The target is acyl carrier protein from Bacteroidota: MNNSEKLLNVFSNALGIRKDKVNDQLAYQTFPQWDSISHMVLITELEDAFEIQLNDKDVLQMDTYSNVKSQLQKYNISFD

The starting binder is a nanobody, numbered sequentially along its chain: QVQLVESGGGMVQPGGSLRLSCAASGFTGTVKFLSWVRRAPGKGPEWVSTILVETETTSYADSVKGRFTISRDNAKNTLYLQMNSLKPEDTALYYCTALVKEPDRGRERYRLYWGQGTQVTVSS

Computed backbone of the complex, before any changes:
Amino acid sequence: MNNSEKLLNVFSNALGIRKDKVNDQLAYQTFPQWDSISHMVLITELEDAFEIQLNDKDVLQMDTYSNVKSQLQKYNISFD
Amino acid sequence: QVQLVESGGGMVQPGGSLRLSCAASGFTGTVKFLSWVRRAPGKGPEWVSTILVETETTSYADSVKGRFTISRDNAKNTLYLQMNSLKPEDTALYYCTALVKEPDRGRERYRLYWGQGTQVTVSS
Repeated sequence: MNNSEKLLNVFSNALGIRKDKVNDQLAYQTFPQWDSISHMVLITELEDAFEIQLNDKDVLQMDTYSNVKSQLQKYNISFD
Repeated sequence: QVQLVESGGGMVQPGGSLRLSCAASGFTGTVKFLSWVRRAPGKGPEWVSTILVETETTSYADSVKGRFTISRDNAKNTLYLQMNSLKPEDTALYYCTALVKEPDRGRERYRLYWGQGTQVTVSS
């Protein structure tokens, strides 16, 4: 499973949405299924799926799907 | 070792008030977010309210905004939910949750903890 597919799975599972609803427009607290509890689930699922330790300042920047990808690149996780 | 223990639930008439408490103990790291989540009969979990510990910024689900107030007492490590103008639709098992940044084998990781819940029943 490549990193892009893994990330779609993480978002789909954490937010409880279909993968085709996951795109760069998806935003925290603008999209109804991305609320505070699903955000907290998402953070824990990201660390587990990618086997990384997110620091707090990077987590604060994870407010859109696009920004989540950008922050993960700091952890040597590339998206084609 | 980490414990979140909810209390203050009970039976109340529509329009009534209840105050839920969540006693938190056993954390080895820094609590980042504290939340209330509820589960109505036959439904999945529904987020109610969150407080960010560092800034004390609060947020609420639309269904409870203006009626519920989240707060905490730093000295007692206790989270509160003041519930006013209760409706039958508020009937649920109410859970306290905590997102904690804690040590794990020489690194720090986020962990999400849940309490066992306290029952709130609103009926005439």

All structures and binding effects described here come from computation rather than measurement.

The K101L mutant, set against the starting parent sequence, is predicted to be a far weaker binder. In the binder's CDR3, Lys101 forms a salt bridge with target Asp56 and a hydrogen bond to the backbone of target Leu54. Leucine can make neither, which may be why the mutant cannot be placed reliably on the target. Lys101 stays.

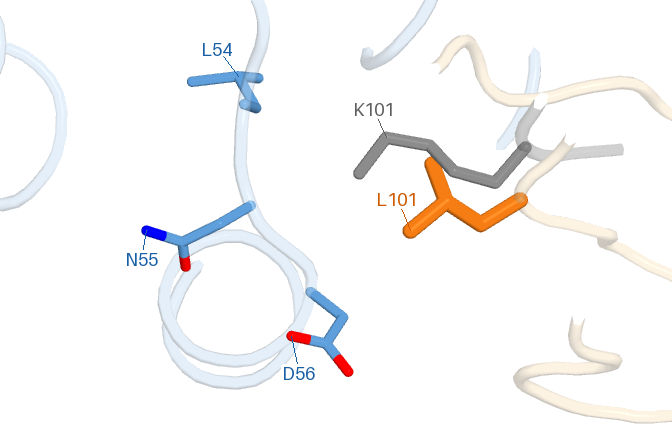
K101L near target Leu54, Asn55 and Asp56, with the old side chain gray, the new one orange and target residues blue. These views use one predicted model apiece and draw its polar contacts as dashes; some don't hold up in repeat predictions, and the text doesn't count them.

According to the prediction, the R107Q/Y110K mutant binds far worse than the parent sequence. Binder Arg107 rests against target Gln53. Binder Tyr110 contacts target Ile43, Glu47, Leu54 and Val59, with a hydrogen bond to Asp56 and a backbone hydrogen bond to Glu47. Losing this well-connected ring is the likelier cause, but the mutations are not separated and the new contacts are uncertain. Neither is kept.

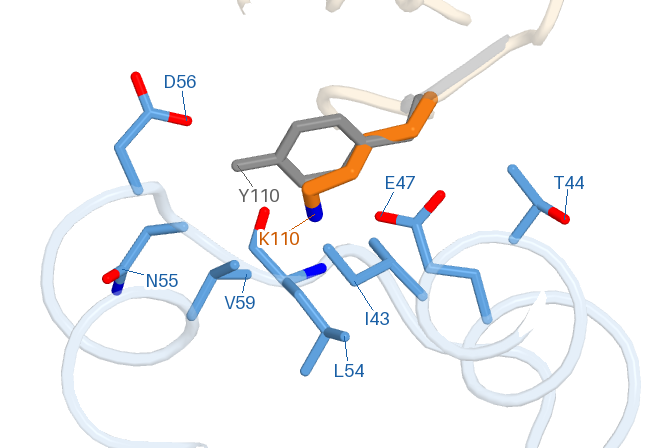
Y110K, overlaid on the parent pose, among target residues including Ile43, Glu47, Leu54, Asp56 and Val59.

With T50A and R107G, predicted binding suffers greatly. Binder Thr50, in CDR2, lies against target Ser36, and binder Arg107 against target Gln53. Both side chains are cut back, and no clear binding mode remains. Either mutation could be responsible, and both are dropped.

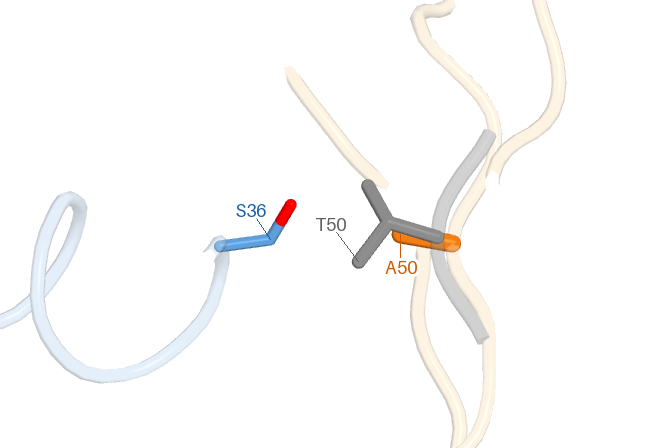
T50A, overlaid on the parent pose, beside target Ser36.

The computed verdict on F33A with K101F is sharply reduced binding. Binder Phe33, in CDR1, gives up the ring that meets target Met40, while binder Lys101 loses the charge that pairs with target Asp56. The mutant's placement is uncertain, but K101L suggests that losing the lysine could be enough. The parent sequence stands.

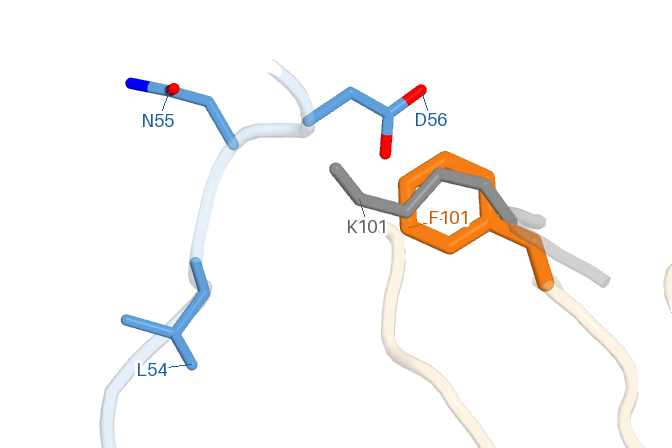
K101F near target Leu54, Asn55 and Asp56.

F33Y with Y110V is expected to strongly disfavor complex formation. The first adds a hydroxyl to the ring beside target Met40. The second leaves a short side chain unable to hydrogen-bond to target Asp56. No dependable complex emerges, the two effects cannot be separated, and both mutations are discarded.

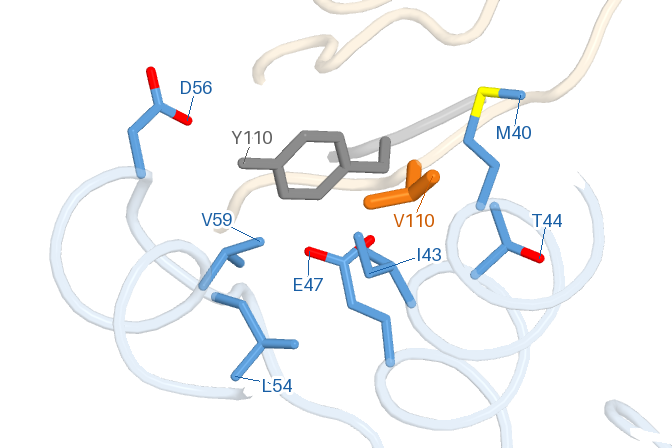
Y110V, overlaid on the parent pose, among target residues including Ile43, Glu47, Leu54 and Asp56.

The R109G mutant, set against the parent sequence, is modelled as a weaker binder. Binder Arg109 forms a salt bridge with target Asp48. Glycine removes the charge and may also loosen CDR3, although the mutant's contacts cannot be assigned. Arg109 is retained.

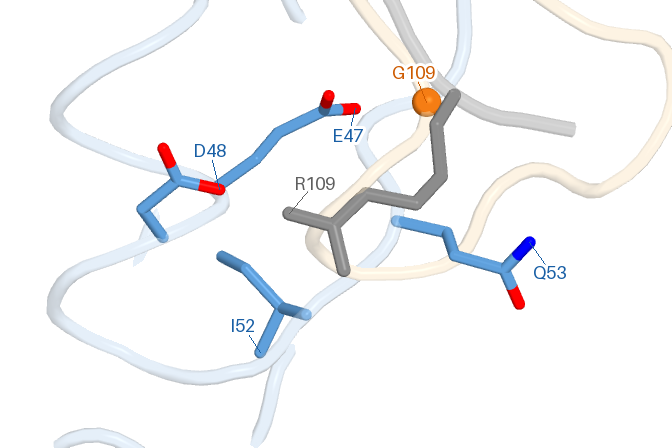
R109G, overlaid on the parent pose, near target Glu47, Asp48, Ile52 and Gln53.

According to the prediction, the L99F mutant binds better than the parent sequence. Leu99, in the binder's CDR3, touches target Met40, whereas phenylalanine reaches both Met40 and Ile43. The larger ring probably covers this hydrophobic helical surface more fully. This mutant becomes the parent sequence.

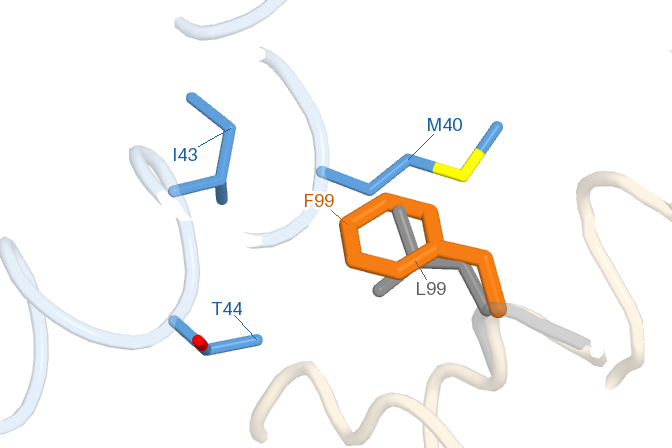
L99F beside target Met40, Ile43 and Thr44.

With E56G, predicted binding is essentially unaffected. Neither glutamate nor glycine at this binder CDR2 position makes lasting contact with the target, which fits the neutral result. The parent sequence keeps its glutamate.

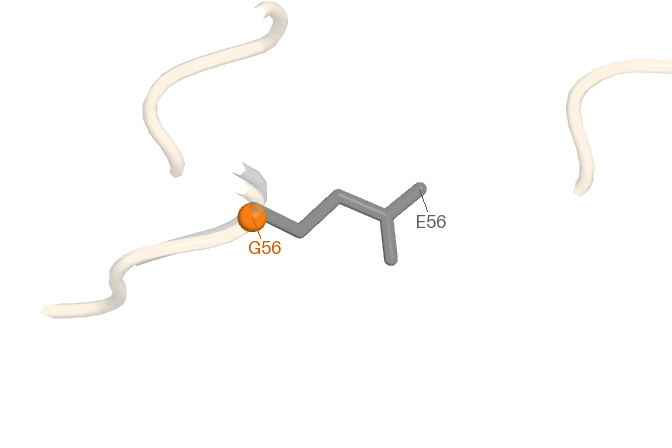
E56G in the binder, with no target residue close enough to draw.

The computed verdict on K32R with E108N is greatly reduced binding. Binder Lys32, in CDR1, forms a salt bridge with target Asp56, while binder Glu108 only grazes target Gln53. Arginine preserves the charge, so its different shape may matter, but the new contacts are uncertain and E108N could contribute. Neither is adopted.

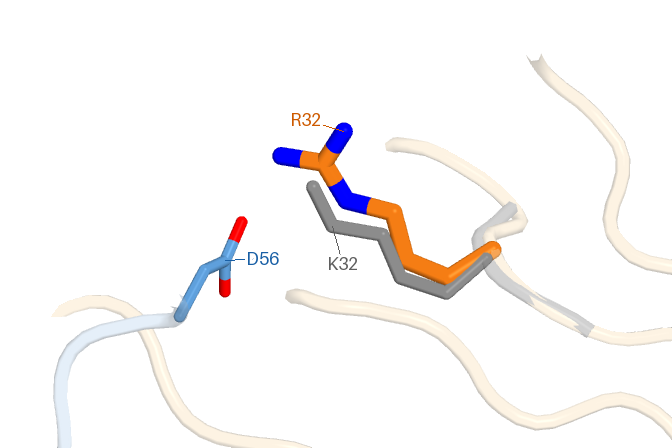
K32R, overlaid on the parent pose, near target Asp56.

F99N is predicted to strongly disfavor complex formation. Binder Phe99 lies against target Met40 and Ile43, and a small polar amide is presumably a poor partner for these nonpolar side chains. The mutant has no well-defined placement, and Phe99 stays.

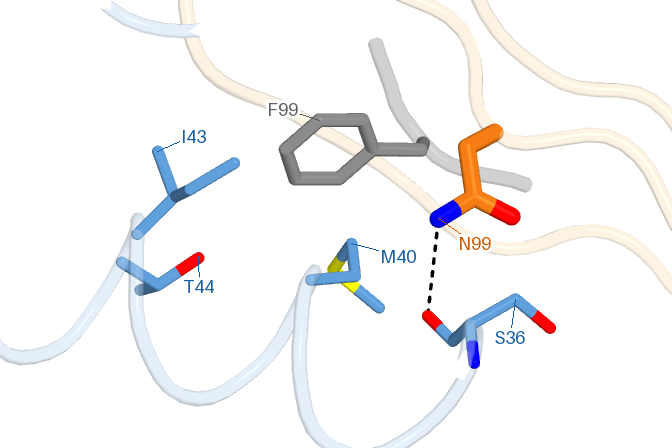
F99N near target Ser36, Met40, Ile43 and Thr44.

The F33V mutant, set against the parent sequence, is predicted to be a far stronger binder. Binder residue 33 contacts target Met40 both before and after, so the contacts alone do not explain the gain. One possibility is that valine eases crowding around Met40, which binder Phe99 also touches. F33V joins L99F in the parent sequence.

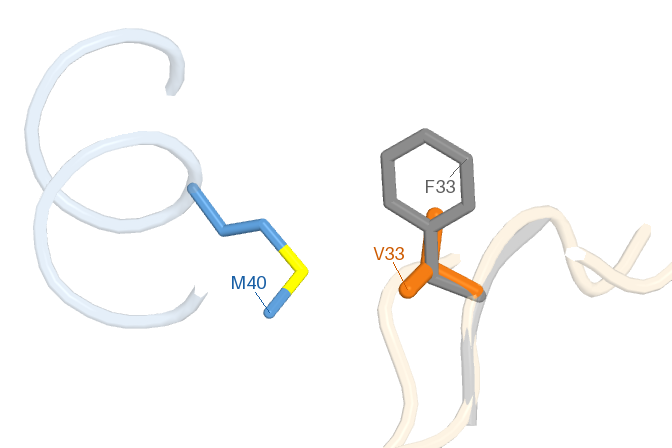
F33V beside target Met40.

According to the prediction, the F99I mutant binds far worse than the parent sequence. The binder loses the ring spanning target Met40 and Ile43, and its position becomes uncertain. Isoleucine is also hydrophobic, so reach and shape appear to matter here as well. Phe99 is kept.

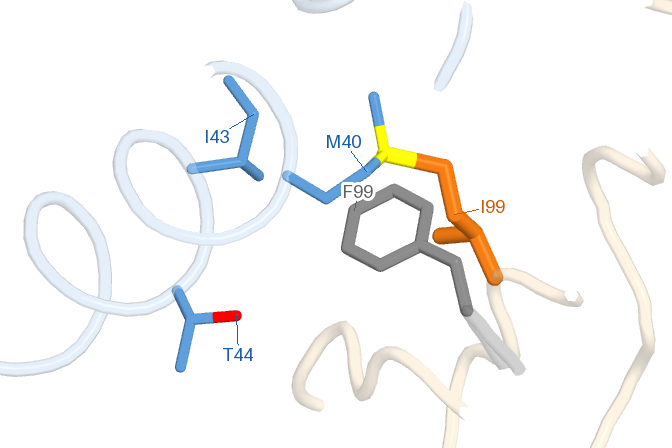
F99I beside target Met40, Ile43 and Thr44.

With E108Y, modelled binding is about the same. Glutamate and tyrosine at this binder position each only brush target Gln53, suggesting that the side chain contributes little despite its place in CDR3. The mutation is not carried forward.

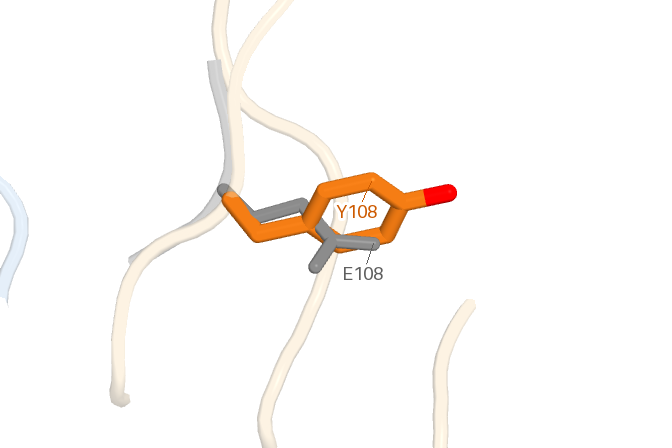
E108Y in the binder, with no target residue near enough to show.

The computed verdict on R109Y is much reduced binding. Tyrosine offers bulk but cannot reproduce the salt bridge from binder Arg109 to target Asp48. No trustworthy arrangement of the complex results, and as with glycine, the missing charge is a plausible cause. Arg109 remains.

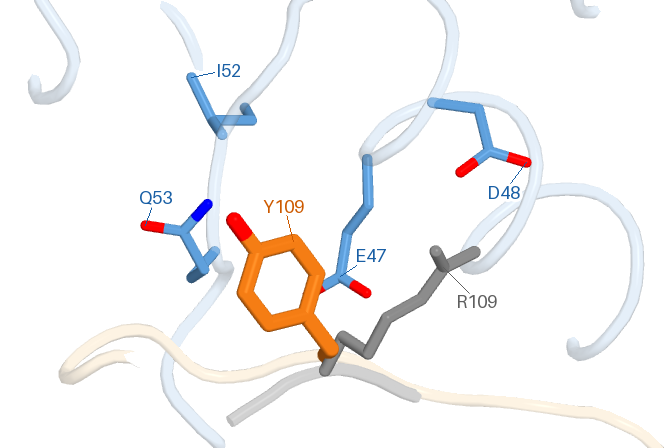
R109Y, overlaid on the parent pose, near target Glu47, Asp48, Ile52 and Gln53.

K32N with R107Q is expected to strongly disfavor complex formation. Binder Gln107 keeps the contact with target Gln53 and adds a hydrogen bond, and binder Arg109 now also leans on Gln53. Binder Asn32, however, scarcely reaches target Asp56. The lost salt bridge probably outweighs the new contacts, though neither mutation is tested alone. The parent sequence is unchanged.

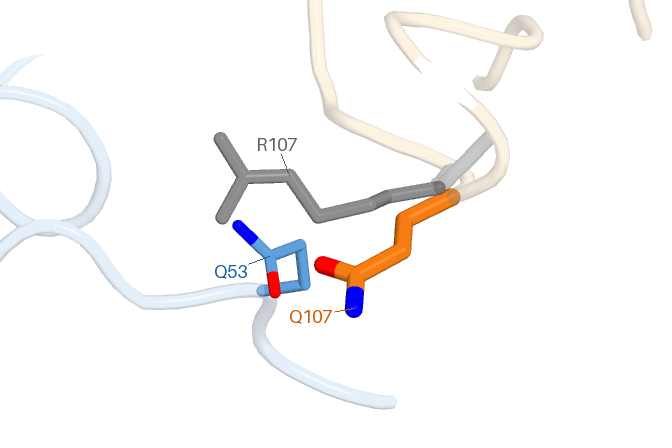
R107Q beside target Gln53.

The R109Q mutant, set against the parent sequence, is computed to be a far weaker binder. The salt bridge to target Asp48 gives way to glancing contacts with target Glu47 and Gln53. Alongside the glycine and tyrosine results, this suggests that polarity cannot substitute for positive charge. The mutation is rejected.

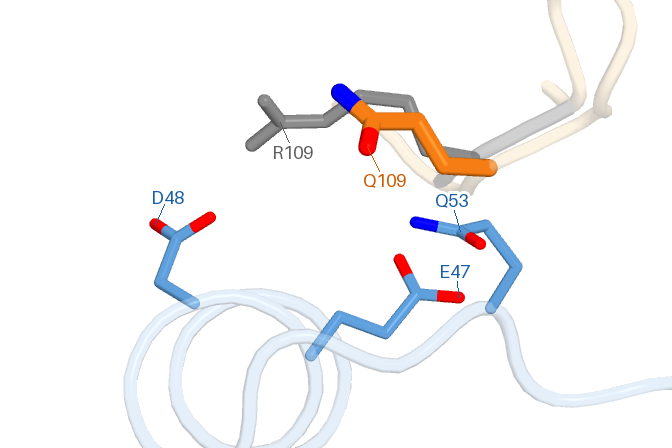
R109Q near target Glu47, Asp48 and Gln53.

According to the prediction, the K32T/T97I mutant binds far worse than the parent sequence. Binder Thr32 loses the salt bridge to target Asp56 and finds no stable replacement. Binder residue 97 touches target Ile37 as either threonine or isoleucine, but binder Leu112 and Trp114 lose their contacts with Ile37. Both the lost charge and the disturbed packing may contribute, and neither mutation is kept.

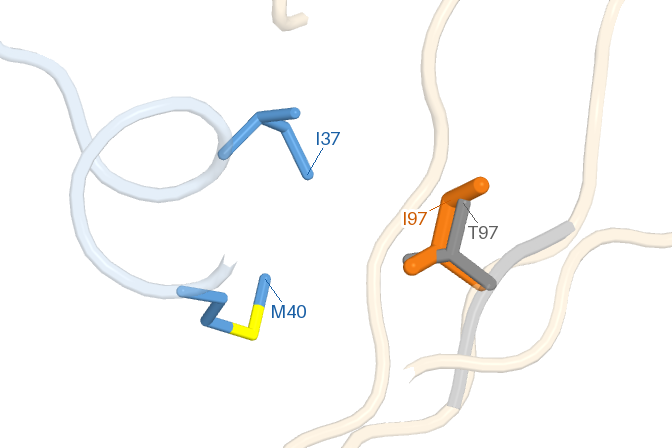
T97I beside target Ile37 and Met40.

With V33A and L52T, predicted binding improves. Binder Val33 sits against target Met40, whereas alanine only skims it. Binder residue 52, in CDR2, has no persistent target contact in either form. These contacts do not explain the gain, and neither mutation can be credited alone. Both are carried forward.

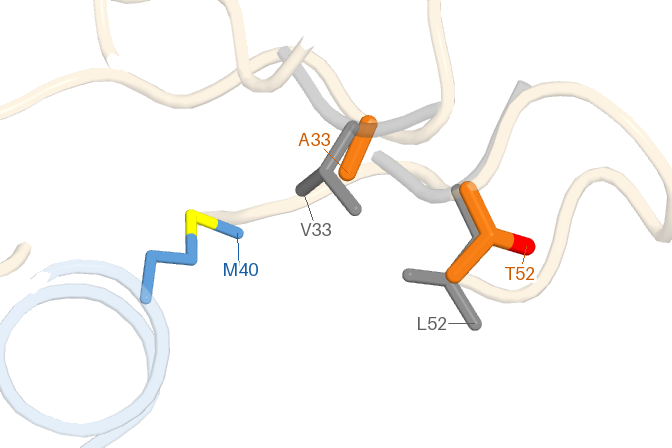
V33A and L52T, shown with target Met40.

The best design of the series carries F33A, L52T and L99F, has a confidently modelled interface, and is predicted to bind far better than the starting nanobody: QVQLVESGGGMVQPGGSLRLSCAASGFTGTVKALSWVRRAPGKGPEWVSTITVETETTSYADSVKGRFTISRDNAKNTLYLQMNSLKPEDTALYYCTAFVKEPDRGRERYRLYWGQGTQVTVSS

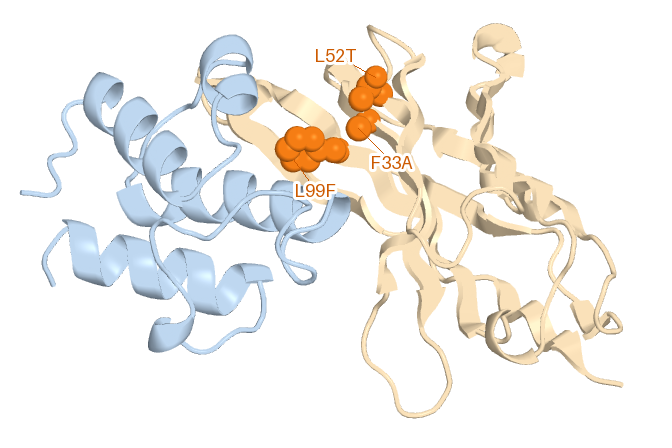
The final complex, with the target pale blue, the binder pale orange and side chains that differ from the start as orange spheres.

For this target, the predictions favor a binder that meets acidic residues with positive charges and covers a hydrophobic helical patch. Binder Lys32 and Lys101 pair with target Asp56, and binder Arg109 with target Asp48. The evidence is most direct for positions 101 and 109, which are each mutated alone. An aromatic ring suits binder position 99, against target Met40 and Ile43. Binder Tyr110 combines broad packing with hydrogen bonding, although it is tested only in double mutants. Binder Val37, Trp47, Thr97, Leu112 and Trp114 surround target Ile37, while binder Thr50 hydrogen-bonds to target Ser36.

The predictions also favor a small side chain at binder position 33: valine, or alanine when accompanied by Thr52. They argue against neutralizing the binder's salt-bridging residues, placing asparagine or isoleucine at position 99, or giving up the ring at position 110.